A binder to this site on the cupin domain protein from Eubacteriales faces a chemically mixed surface, where strands and loops place aliphatic and aromatic side chains among amides, histidines and charges of both signs. The problem is to cover nonpolar surface while compensating any polar groups that lose their water.

Target sequence: MNLNNNDIIKVANIDNIDEGKEIIAMNKKFKTICFVFDVGKGLPNHTHNGYASVLVYDGSVSLEFVNGEKYELNKGDFMPFDARIEHNVIARSKSKVLVTISESLAE

Starting nanobody (VHH) sequence: QVQLVESGGGLVQAGGSLRLSCAASGFTFSLYPMWWYRQAPGKEREWVAAIGPRDGTTWYADSVKGRFTISRDNAKNTVYLQMNSLKPEDTAVYYCNVALLSEDYDIEEYWGQGTQVTVSA

Predicted structure:
């Protein structure tokens, strides 16, 4: 197993992230990214070969899967999911969200 | 290869209407949100409207809310912008836009060439 010295191990204060994106955790097992999305922006349809979660720190988003299932998430909501199913995340209002993705699953 | 081609621009008098189209190819259109932006001479490009995938929810910039309507036809891989009650301030090159996501969660945006809308007094 290869240790990556790009790991991020420090305190992050989400209140201080005001725009764009910031990687707040990165290691061999998972990555967490804070996104600030204006209304209608978000993560377009994609997959990740692993598991993920969305935490709505502020605002509101929708999480839609390719099969048409759609989840409305508001401030404080946490939604874990299988990221191998194609999905998007669309901000319904100006939002700040934490997205965690796992390492890729072994084949 | 992602391609976006806008059309439908032109010269119109204030109070008139135009309908813009954006023909898309090179990706699974129905699964992606689409955006319209515009850029007036000497100004920064600004967001105008967005539409979610499939029958997605629509969003509008305050300056166009109530006058512009974004829509999509997934069978034709086309997004539309219906512009009513046009004002000289709406004069701009209009661009459609789509974003793809890399495995590192970087956003890669694609733009059309733009279509000119000119609104005369």

Residues are numbered sequentially along each chain, not by an antibody scheme. All structures are predicted, and every binding outcome is computed from them rather than measured. Each design is made from and compared with the reference, the best design so far, initially the starting nanobody.

After p.Pro33Asn/p.Asp104His, the binder is predicted to hold the target more tightly than the reference does. In CDR1, Pro33 rests against target Pro44 and Ile90; Asn33 keeps the Pro44 contact and hydrogen-bonds to the backbone and side chain of target Asn45. In CDR3, His104 turns a glancing contact with target Lys31 into a backbone hydrogen bond. Either replacement may contribute, and both are carried forward.

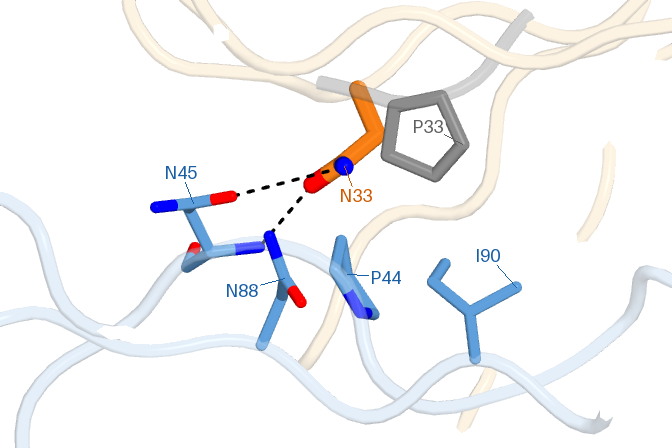
The p.Pro33Asn replacement, with the old side chain gray, the new one orange, and target Pro44, Asn45, Asn88 and Ile90 blue. The close-ups each come from a single predicted structure, whose polar contacts are dashed; the text counts only contacts that most of the models share.

Computed scoring of p.Pro53Asn/p.Thr57Gln places it far below the reference. In the reference CDR2, Pro53 lies against target Asn45 and Thr57 hydrogen-bonds to target Glu64. The variant cannot be placed reliably on the target, so its contacts are unknown.

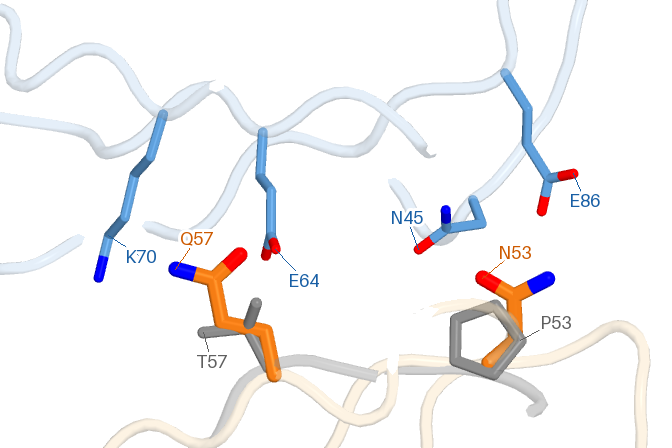
The p.Pro53Asn/p.Thr57Gln variant laid onto the earlier pose, with target Asn45, Glu64, Lys70 and Glu86.

In the p.Thr57Arg/p.Asp106Gln variant, predicted binding is far weaker than in the reference, and no dependable complex emerges. The replacements remove both the small hydroxyl side chain facing target Glu64 and the CDR3 charge paired with target Lys21; either loss could matter.

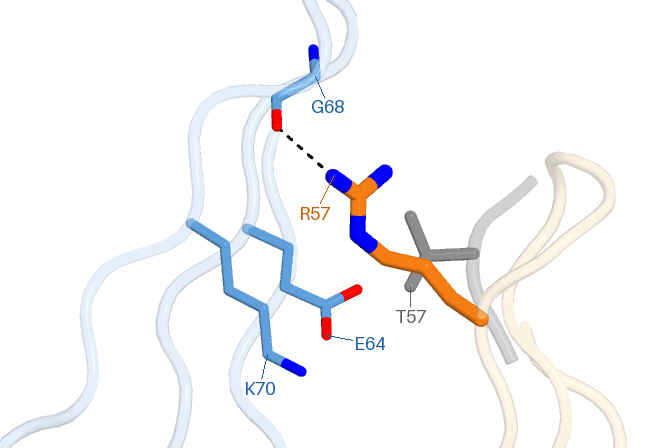
The p.Thr57Arg replacement beside target Glu64, Gly68 and Lys70.

After p.Arg54Tyr/p.Leu100Phe, the modelled hold on the target is tighter than that of the reference. Arg54 in CDR2 forms a salt bridge with target Glu86. Tyr54 instead spreads its ring across target Glu64, Phe65, Val66, Glu86 and His87, and hydrogen-bonds to the His87 backbone. In CDR3, Leu100 has no steady partner and Phe100 only grazes target Pro44. The tyrosine seems the likelier contributor, but its effect is not isolated. Both are carried forward.

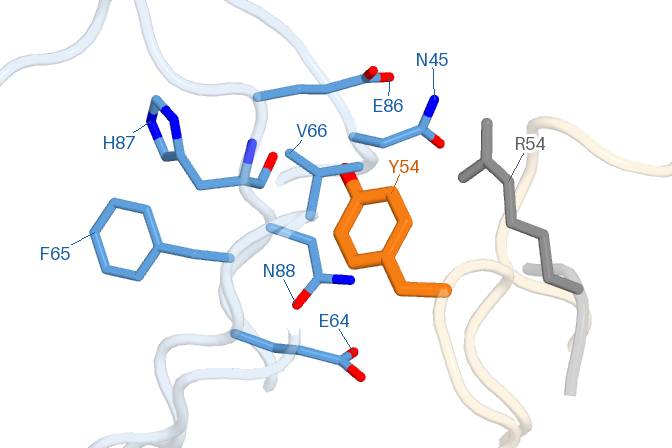
The p.Arg54Tyr replacement, with the old binder laid onto the new pose, among target Glu64, Phe65, Val66, Glu86 and His87.

Scoring of the p.Tyr32Glu/p.His104Asp model places it far above the reference. Glu32 in CDR1 gives up most of the tyrosine's contact with target Asn45, while the restored Asp104 keeps the backbone hydrogen bond that His104 now makes to target Lys21. Binder Asn33 and Tyr54 gain hydrogen bonds to Asn45, although some other polar contacts lapse, so the benefit may be indirect. Both replacements enter the reference.

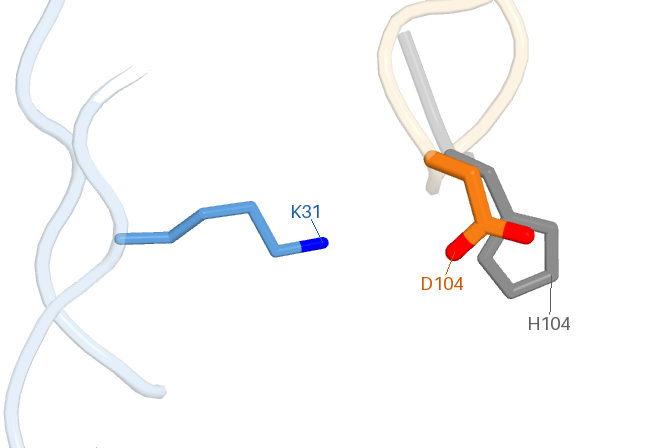
The p.His104Asp replacement near target Lys31.

In the p.Leu31Gly/p.Phe100Met variant, computed binding is much weaker than in the reference. Gly31 in CDR1 loses the leucine's backbone hydrogen bond to target Asn45, whereas Met100, like phenylalanine, only brushes target Pro44. Binder Tyr54 and Leu101 also lose contacts, perhaps because a flexible glycine unsettles the loops.

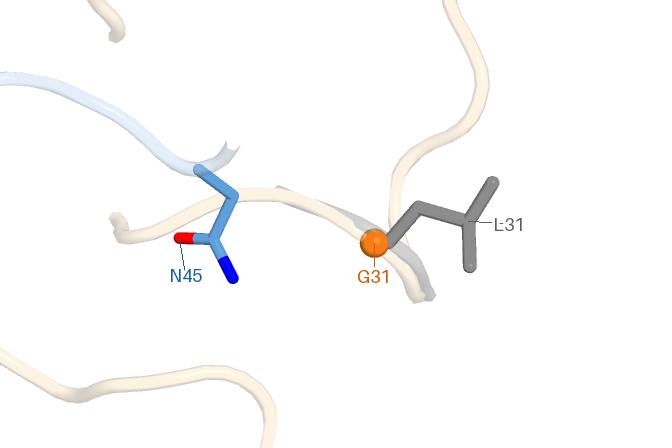
The p.Leu31Gly replacement beside target Asn45.

After p.Asn33Arg/p.Thr57Ala, the binder is expected to hold on far more loosely than the reference, and its position is unresolved. Arginine may be too long where Asn33 meets target Asn45 and Asn88, and alanine lacks the hydroxyl that Thr57 offers to target Glu64 and Lys70.

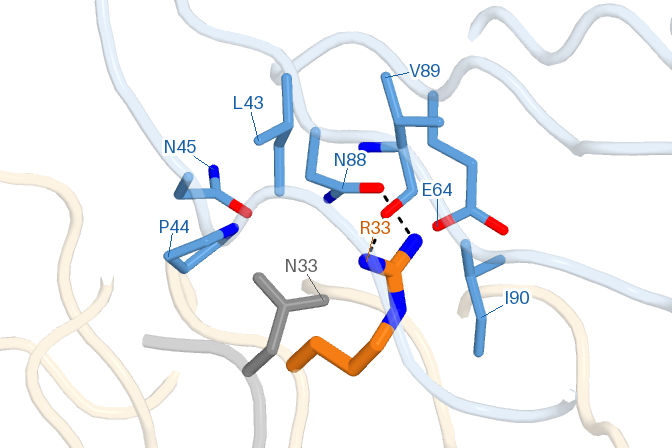
The p.Asn33Arg replacement among target Pro44, Asn45, Asn88 and Ile90.

Computed scoring puts p.Leu31Gly/p.Asp106Leu below the reference. Here Gly31 retains the backbone bond to target Asn45, so that bond does not require leucine. Leu106 cannot reproduce the aspartate's salt bridge and scarcely reaches target Lys21, a plausible part of the cost.

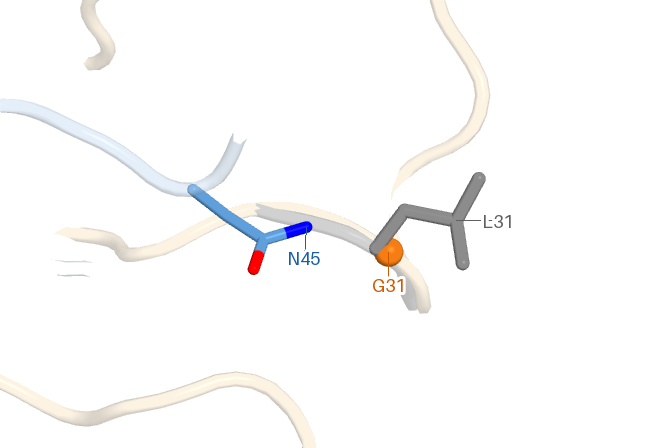
The p.Leu31Gly replacement in this design, with target Asn45.

In the p.Leu101Gln/p.Tyr105Trp variant, the predicted association is far weaker than in the reference, with no trustworthy binding geometry. In the reference CDR3, Leu101 covers target Leu43, Pro44 and His46, and Tyr105 nestles against target Ile33, Phe35, His46 and Ile101. A polar amide or a larger ring may fit this mostly nonpolar patch poorly.

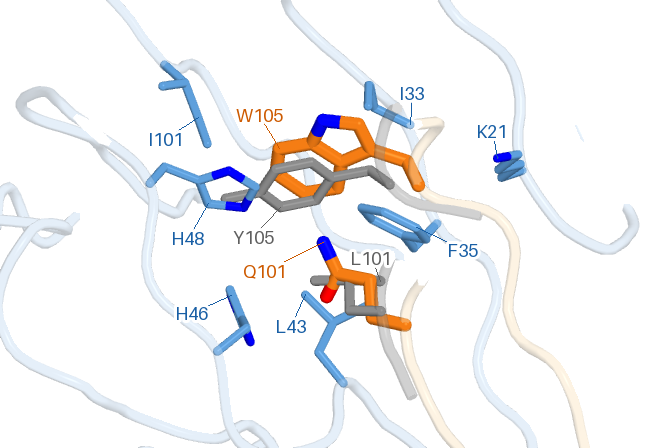
The p.Leu101Gln/p.Tyr105Trp replacements with target Ile33, Phe35, Leu43, His46 and Ile101.

After p.Tyr54Trp/p.Leu101His, the modelled grip is much looser than that of the reference. Trp54 covers similar surface but, lacking the phenolic hydroxyl, makes none of the tyrosine's hydrogen bonds to target Asn45, Glu86 and His87. The more polar His101 keeps target Pro44 and His46 but loses Leu43. The two effects cannot be separated.

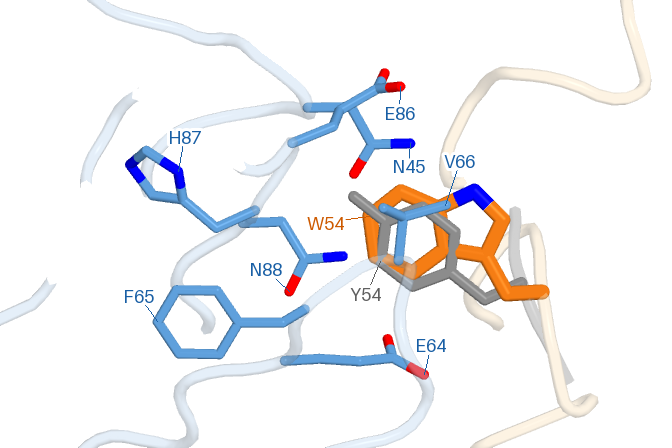
The p.Tyr54Trp replacement among target Asn45, Glu64, Val66, Glu86 and His87.

Scoring of the predicted p.Leu31Pro/p.Gly52Asp complex places it far below the reference. Pro31 loses the backbone bond to target Asn45. In CDR2, where Gly52 hardly contacts target Glu64, Asp52 gains a hydrogen bond to target Asn88 but brings its carboxylate close to that of Glu64, probably causing repulsion.

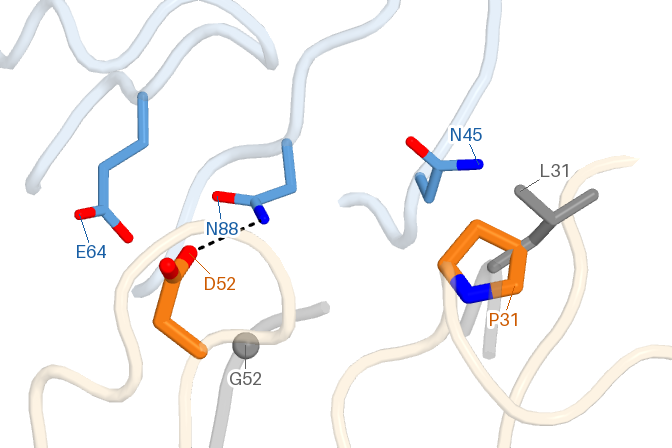
The p.Leu31Pro/p.Gly52Asp replacements with target Asn45, Glu64 and Asn88.

In the p.Asn33Ser/p.Gly52Arg variant, binding is predicted to be far weaker than in the reference. Arg52 adds a salt bridge to target Glu64 and hydrogen bonds to target Ser62 and Asn88. However, the shorter Ser33 misses the backbone of target Asn45, and binder Pro53 and Tyr54 lose contacts, suggesting that arginine may crowd its own loop.

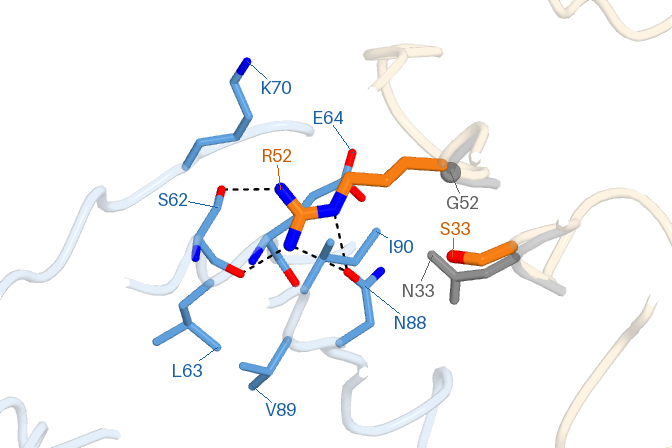
The p.Asn33Ser/p.Gly52Arg replacements with target Ser62, Glu64, Asn88 and Ile90.

After p.Tyr54Lys/p.Thr57Ser, the binder is predicted to hold on about as tightly as the reference, which is retained. Ser57 preserves the hydroxyl's bonds to target Glu64 and Lys70. Lys54 gives up all the tyrosine's steady contacts, while binder Asn33 gains a bond to target Asn88 and binder Pro53 reaches target Val66. The contacts do not fully explain this tolerance.

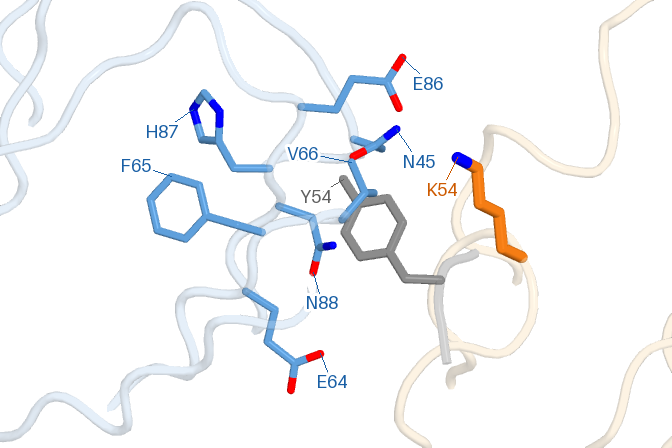
The p.Tyr54Lys replacement among target Asn45, Glu64, Val66 and Glu86.

Computed scoring of p.Leu31Phe/p.Leu101Phe places it far below the reference. Both phenylalanines keep the leucines' target partners: Asn45 for position 31, and Leu43, Pro44 and His46 for position 101. Their bulk may shift the fit, since binder Trp35 leaves Pro44 and binder Tyr54 loses its bonds to the target backbone.

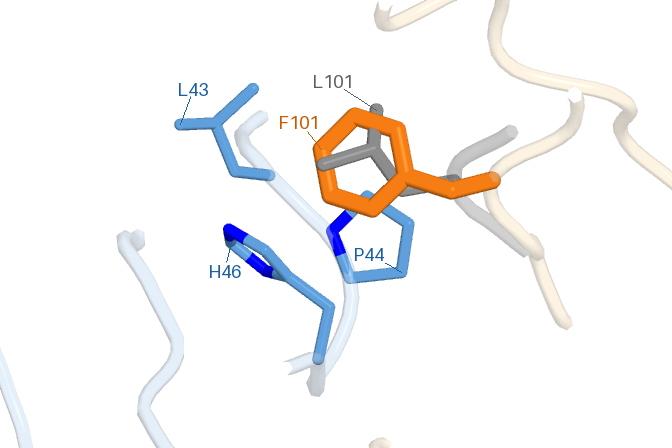
The p.Leu101Phe replacement against target Leu43, Pro44 and His46.

In the p.Gly52Lys/p.Asp106Ala variant, modelled binding is much weaker than in the reference. Lys52 gains a salt bridge to target Glu64, while Ala106 forfeits the one to target Lys21. Binder Asn33 also disengages from target Asn45 and Asn88, possibly displaced by the lysine.

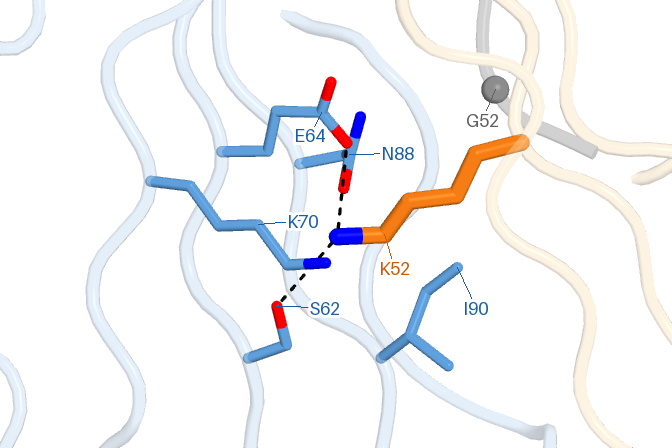
The p.Gly52Lys replacement with target Glu64, Asn88 and Ile90.

After p.Gly52Asn/p.Asp55Leu, the expected hold is far looser than that of the reference. Asn52 hydrogen-bonds to target Glu64, and Leu55 settles against target Gly68 and Lys70, which Asp55 only skims. Binder Pro53 and Tyr54 nevertheless lose contacts, consistent with CDR2 having little room for a side chain at position 52, whatever its charge.

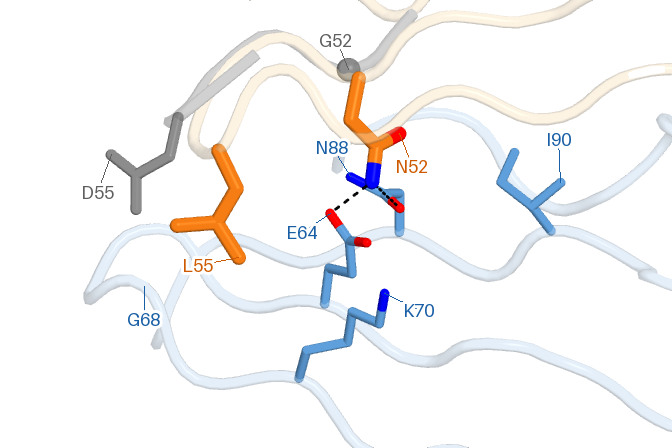
The p.Gly52Asn/p.Asp55Leu replacements with target Glu64, Gly68 and Lys70.

Scoring of the p.Asp106Ser/p.Ile107Thr model puts it far below the reference. Ser106 reduces the salt bridge with target Lys21 to a hydrogen bond, and the smaller, polar Thr107 loses the isoleucine's contact with target Phe37. Either change could loosen CDR3.

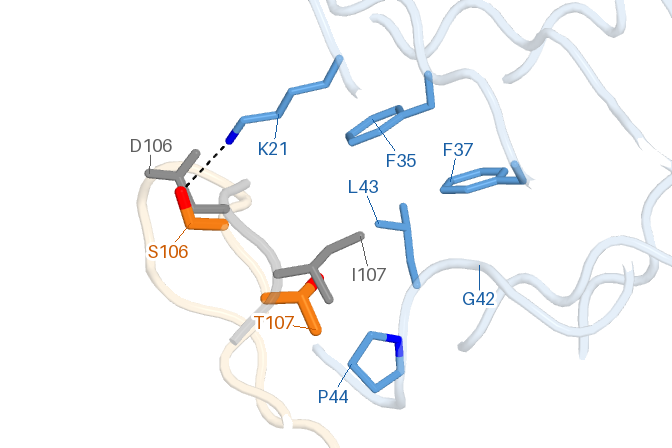
The p.Asp106Ser/p.Ile107Thr replacements with target Lys21, Phe37 and Pro44.

In the p.Thr57Val/p.Ala99Pro variant, predicted binding is far weaker than in the reference. Valine resembles threonine in shape but has no hydroxyl, and the bonds to target Glu64 and Lys70 disappear. Pro99 touches target Pro44 as alanine does, although it may also strain the CDR3 backbone.

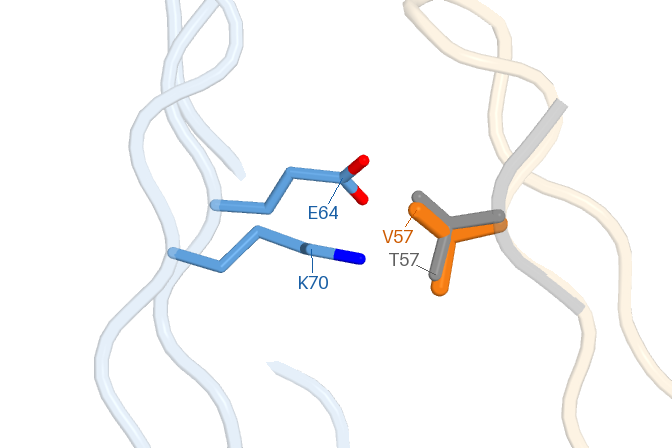
The p.Thr57Val replacement beside target Glu64 and Lys70.

The best design overall carries p.Tyr32Glu/p.Pro33Asn/p.Arg54Tyr/p.Leu100Phe, with position 104 returned to aspartate. Its interface is modelled with confidence, and it is predicted to bind far better than the starting nanobody.

Final sequence: QVQLVESGGGLVQAGGSLRLSCAASGFTFSLENMWWYRQAPGKEREWVAAIGPYDGTTWYADSVKGRFTISRDNAKNTVYLQMNSLKPEDTAVYYCNVAFLSEDYDIEEYWGQGTQVTVSA

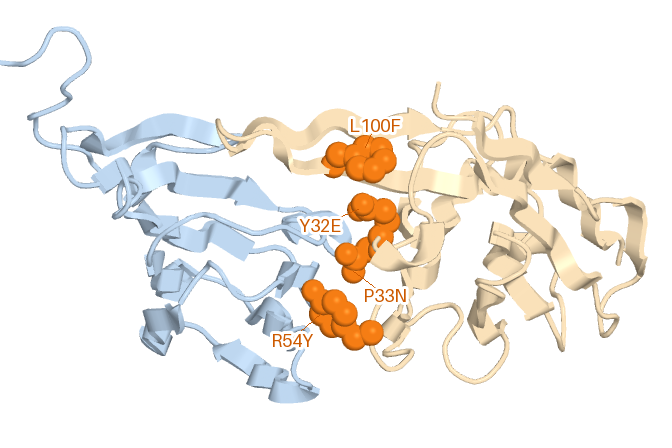
The final complex, with the target pale blue, the binder pale orange and side chains that differ from the start as orange spheres.

Because the replacements come in pairs, preferences at single positions remain inferences. In binder CDR3, the predictions favor aliphatic Leu101 and Ile107 and aromatic Tyr105 over the patch containing target Ile33, Phe35, Phe37 and Leu43, with an acid at binder position 106 facing target Lys21. Binder Trp35, Tyr37, Trp47, Trp59 and Glu109 also contact the target but are untested.

In binder CDR1 and CDR2, the predictions favor Asn33 bonding to the backbone of target Asn45, glycine at 52, and a small hydroxyl side chain at 57 for target Glu64 and Lys70. Binder Tyr54 offers broad contact and hydrogen bonds, although lysine is tolerated there alongside Ser57. The predictions disfavor designs that add a side chain at binder position 52, remove the hydroxyl at 57 or the charge at 106, replace Leu31, or make position 101 polar or bulkier, even when new contacts appear.